The target was a cupin type-2 domain-containing protein: MRDFPEFMKSSLNRISSKEQNTKDIEGYFYNGADGSQMAFWTCHSDRISKKHTHEFVEYMVCVSGQYTVIMNDKEYVLNPGDEILIPKGTEQWGKCIAGTRTIHAFGGKRIHGESES

The starting binder was a 126-residue nanobody (VHH): EVQLVESGGGLVQPGGSLRLSCAASGRTDGIIFMAWYRQAPGKGRELVAGIFDDGDIDYADSVKGRFTISRDNAKNTLYLQMNSLRPEDTAVYYCVAVVYERLRRGSSDVRRYIYWGQGTLVTVSS

Residues are numbered sequentially along each chain, not by an antibody scheme. The site took in the target's partly helical stretch from Ser11 to Asn21, Phe29 on a strand, a loop from His52 to Phe56, and a short strand with its flanks, from Arg110 to Glu114. The binder's CDR1 and CDR2 faced the first stretch, while CDR3 reached across all these regions. All structures and binding effects here were computed, not measured, and may be mistaken.

## Candidate 1: F33H and R112L

For the F33H and R112L variant, binding was expected to be far weaker than the starting design's. Binder Phe33 had rested against target Ser11 and Leu12. Binder Arg112 had formed a salt bridge with target Glu19, hydrogen-bonded to the backbone of Leu12 and Arg14, and lain against Phe29 and Ile111.

The variant could not be placed reliably on the target. Leucine cannot make arginine's polar side-chain bonds, a plausible cause, but the edits were not separated. Both were dropped.

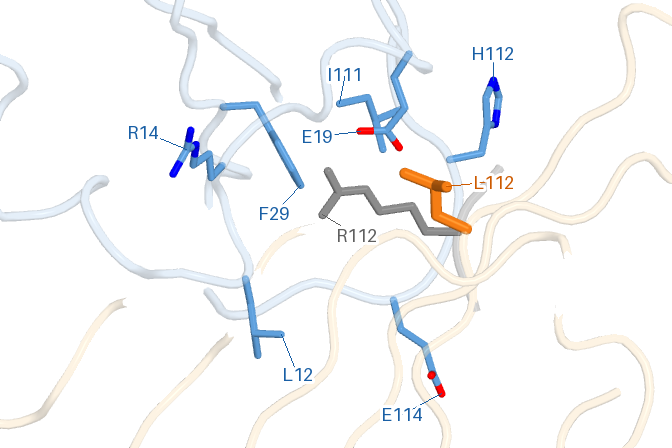
R112L, overlaid on the earlier pose, is shown with target Leu12, Arg14, Glu19, Phe29 and Ile111 (old side chain gray, new orange, target blue). Throughout, dashed lines are the polar contacts of just the one model drawn; the text goes by what most predictions agree on, which may be fewer bonds.

## Candidate 2: F52H and Y100F

With F52H and Y100F, the binder was predicted to be on par with the running best. In CDR2, histidine lay against target Ser11 and Arg14 as phenylalanine had. In CDR3, Phe100 kept tyrosine's contacts with target Lys18 and Glu19. Each edit retained a flat ring, which may explain the tolerance. The starting design remained the running best.

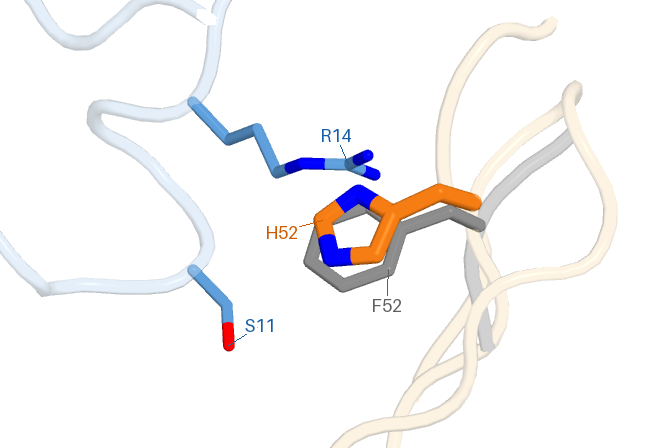
F52H is shown with target Ser11 and Arg14.

## Candidate 3: F52H and S108P

Taking on F52H and S108P was predicted to enhance engagement with the target. Binder His52 again met target Ser11 and Arg14. In CDR3, Ser108 had touched the target's own His52 and made a backbone hydrogen bond to target Arg110. Proline kept the former, lacked the latter and added contact with target His54.

Proline restricts the backbone and may have steadied the loop, though neither edit was tested alone. Both were carried forward.

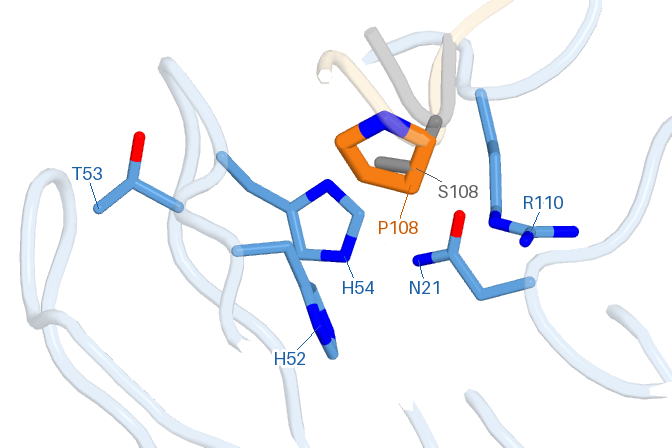
S108P is shown with target Asn21, His52, Thr53, His54 and Arg110.

## Candidate 4: R112K

For R112K, expected binding was far weaker than the running best's. No dependable bound arrangement emerged to replace the network around this CDR3 arginine. Lysine keeps the positive charge but lacks the flat, branched guanidinium group, so charge alone appeared insufficient. Arginine's shape probably let it reach target Glu19 and the backbone of Leu12 and Arg14 together. It was retained.

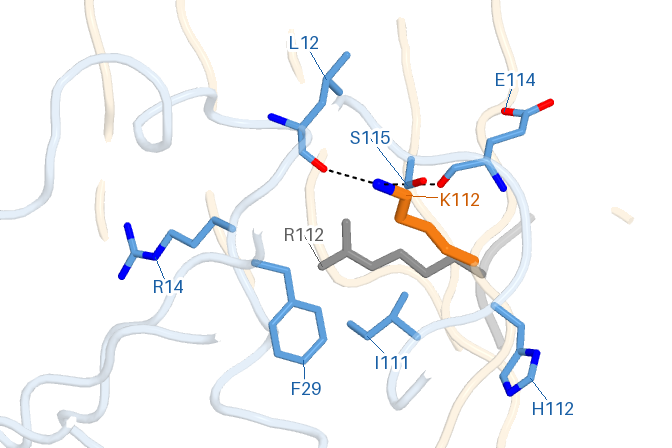
R112K is shown with target Leu12, Arg14, Phe29, Ile111 and His112.

## Candidate 5: Y100F

Y100F alone gave a binder predicted to be tighter than the running best, and it was kept. The ring still lay against target Lys18 and Glu19, suggesting that the hydroxyl was dispensable. Binder Pro108 traded target His54 for Arg110, which binder Asp109 stopped touching.

These shifts did not clearly explain the gain. The same edit had been part of a neutral pair in candidate 2, so its value may have depended on the surrounding sequence.

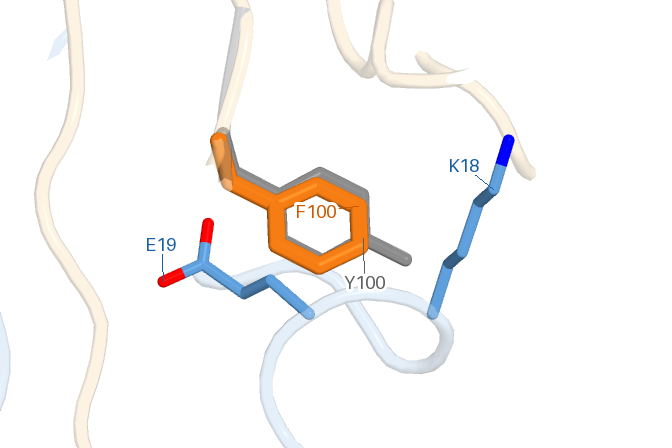
Y100F is shown with target Lys18 and Glu19.

## Candidate 6: H52Q

With H52Q, modelled engagement was preserved. Glutamine stayed against target Arg14 and replaced histidine's contact with target Ser11 by a hydrogen bond to its backbone. A ring therefore seemed unnecessary at this CDR2 position, but histidine stayed in the running best.

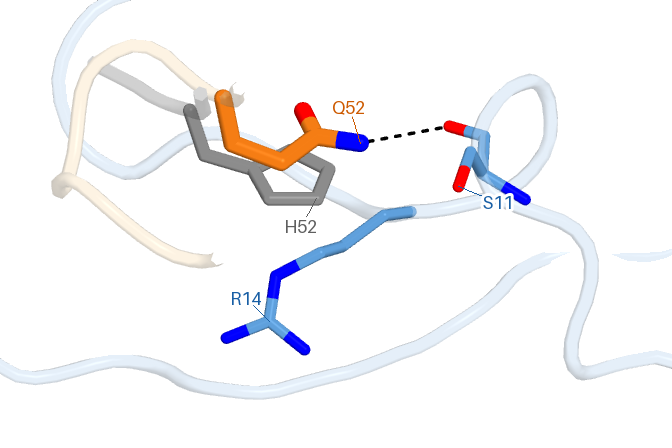
H52Q is shown with target Ser11 and Arg14.

## Candidate 7: L103Q

The L103Q variant was expected to bind more weakly than the running best and was set aside. At this CDR3 position, both leucine and glutamine lay against target His112. A polar amide may have suited that ring less well than a hydrocarbon did. However, candidate 6 had lost the leucine contact without a predicted penalty, so that contact alone did not explain the result.

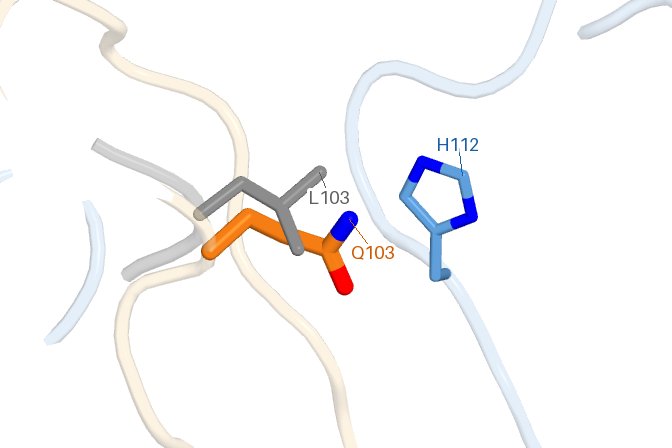
L103Q is shown with target His112.

## Candidate 8: D29G and I32A

With D29G and I32A in CDR1, the binder was predicted to be far looser than the running best. Binder Asp29 had made a backbone hydrogen bond to target Lys18, whereas glycine held no lasting contact. Binder Ile32 had fitted against target Ser16 and Lys18, whereas alanine only grazed Ser16 and Glu19. A more flexible loop, lost hydrophobic bulk or both could have been responsible. Neither edit was kept.

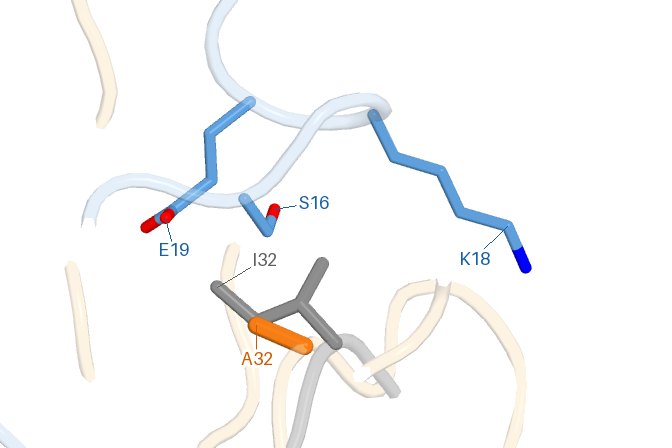
I32A is shown with target Ser16, Lys18 and Glu19.

## Candidate 9: G30H

G30H was predicted to enhance engagement and joined the running best. Like the glycine before it, this CDR1 histidine only brushed target Lys18. Nearby, binder Ile32 shifted from target Lys18 to Glu19, while binder Leu103 lost contact with target His112. No new direct contact explained the gain, although replacing glycine may have narrowed the loop's range of shapes.

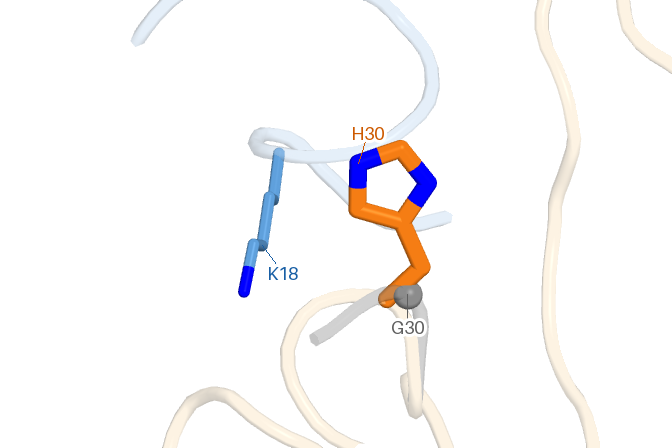
G30H is shown with target Lys18.

## Candidate 10: R105P

For R105P, expected binding was on par with the running best's. Neither residue at this CDR3 position held a consistent contact with the target, which probably explains why losing the charge and constraining the backbone mattered little. The edit was not adopted.

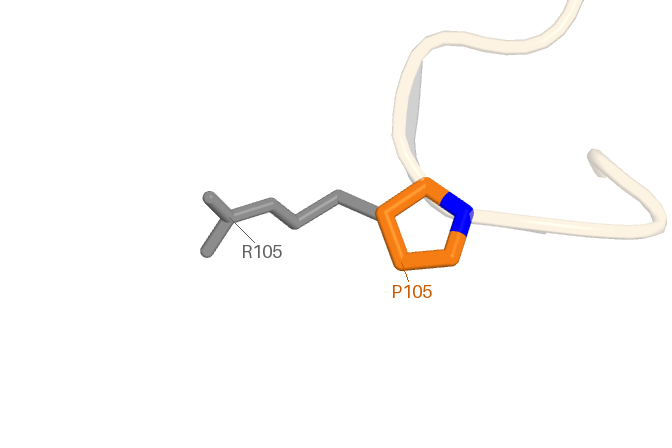
R105P is shown with no target residue near enough to draw.

## Candidate 11: I114K

I114K left predicted binding level with the running best's. In CDR3, isoleucine had only skimmed target Leu12 and Glu114, and lysine skimmed just Leu12. Binder Arg112 and Tyr113 lost their contacts with target Glu114. The added charge found no salt bridge, consistent with a peripheral position, and isoleucine stayed.

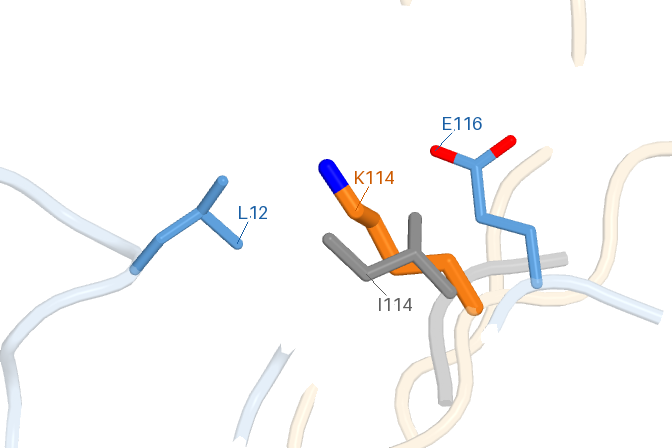
I114K is shown with target Leu12 and Glu116.

## Candidate 12: H30N

With H30N, engagement was predicted to be preserved. Asparagine made the same glancing contact with target Lys18 as histidine. This supported the idea that candidate 9 had benefited from replacing glycine more than from histidine's particular chemistry. The running best kept His30.

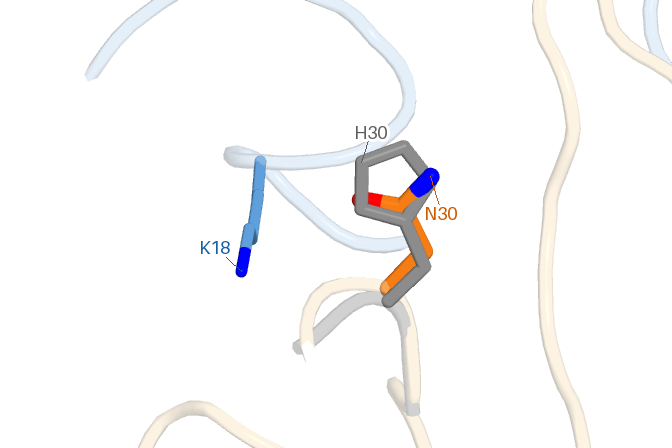
H30N is shown with target Lys18.

## Candidate 13: D29Y

The D29Y variant was expected to bind about as well as the running best. Tyrosine kept the hydrogen bond from the binder's backbone to target Lys18, which glycine had lacked in candidate 8. A bond made by the main chain could explain why such different side chains served equally well. The edit was not carried forward.

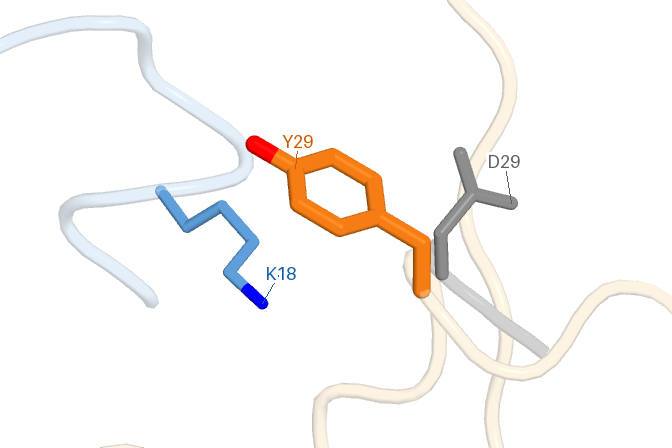
D29Y is shown with target Lys18.

## Candidate 14: R111N

With R111N, computed binding was comparable to the running best's. This CDR3 arginine had leaned on target His112, which the shorter asparagine scarcely reached. Target Glu114 lost its contacts with binder Arg112 and Tyr113 and met Ile114 instead. These contacts appeared to be secondary, and the running best was unchanged.

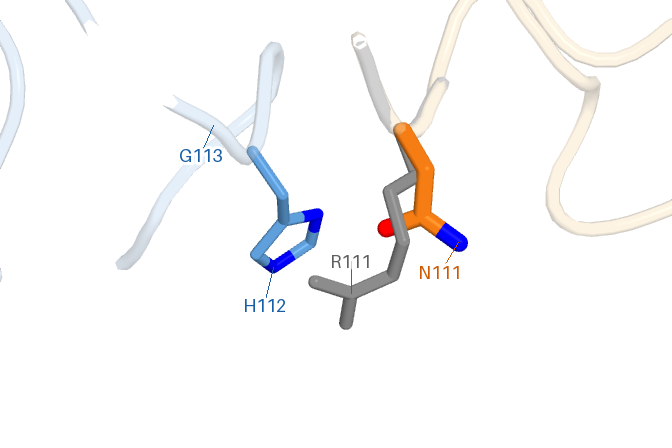
R111N is shown with target His112 and Gly113.

## Candidate 15: F33L and D53G

Taking on F33L and D53G was predicted to impair engagement severely. In CDR1, leucine kept phenylalanine's contact with target Ser11 but lost Leu12. In CDR2, glycine gave up aspartate's hydrogen bond to target Ser16. CDR3 also lost contacts with target Gln20 and Asn21. Reduced hydrophobic cover and the missing polar bond may each have contributed, and both edits were dropped.

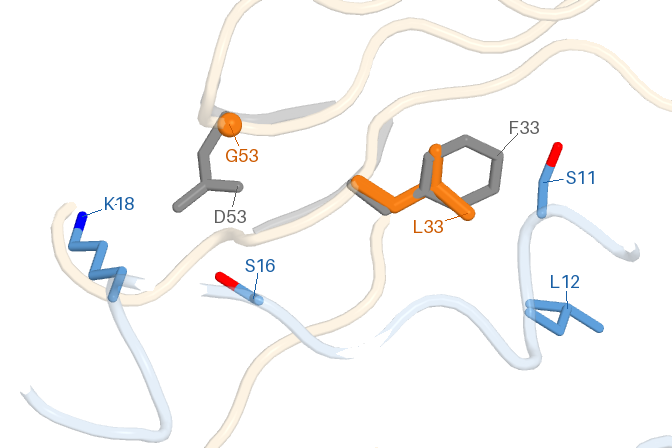
F33L and D53G are shown with target Ser11, Leu12, Ser16 and Lys18.

## The overall best and what the target wants

Candidate 9, carrying G30H, F52H, Y100F and S108P, was the overall best, with predicted binding far better than the start's: EVQLVESGGGLVQPGGSLRLSCAASGRTDHIIFMAWYRQAPGKGRELVAGIHDDGDIDYADSVKGRFTISRDNAKNTLYLQMNSLRPEDTAVYYCVAVVFERLRRGSPDVRRYIYWGQGTLVTVSS

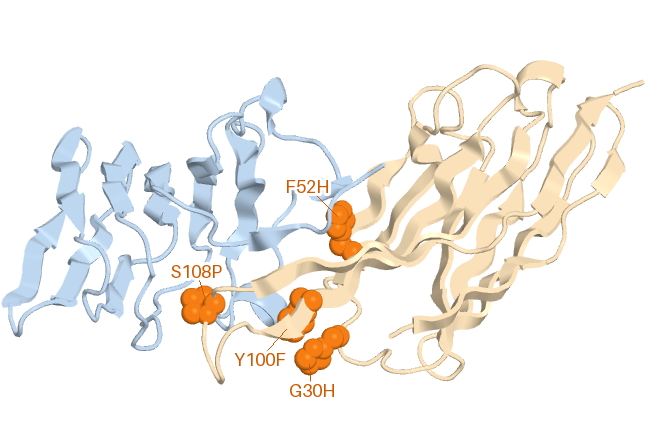
The final complex is shown with the target pale blue, the binder pale orange and the changed side chains as orange spheres.

The predictions most clearly favored arginine at binder position 112, where it joined target Glu19 to the backbone of Leu12 and Arg14 and lay against Phe29 and Ile111. Binder Val110 and Arg112 also paired, backbone to backbone, with the target's 110–114 segment. Binder Asp54 and Asp56 formed salt bridges with target Arg14, although they, like Val110, were never varied.

Elsewhere on the binder, the predictions favored phenylalanine over tyrosine at 100, leucine over glutamine at 103, and histidine or asparagine over glycine at 30. They also favored proline at 108 in combination with histidine or glutamine at 52. Hydrophobic bulk at 32 and 33 and the hydrogen-bonding aspartate at 53 looked worth keeping, though only paired edits tested them.

Binder positions 105, 111 and 114 tolerated the replacements tried, and 29 tolerated tyrosine. The predictions argued against replacing Arg112, even with lysine, and against paired edits that shrank the CDR1 and CDR2 residues facing the target's Ser11–Glu19 stretch.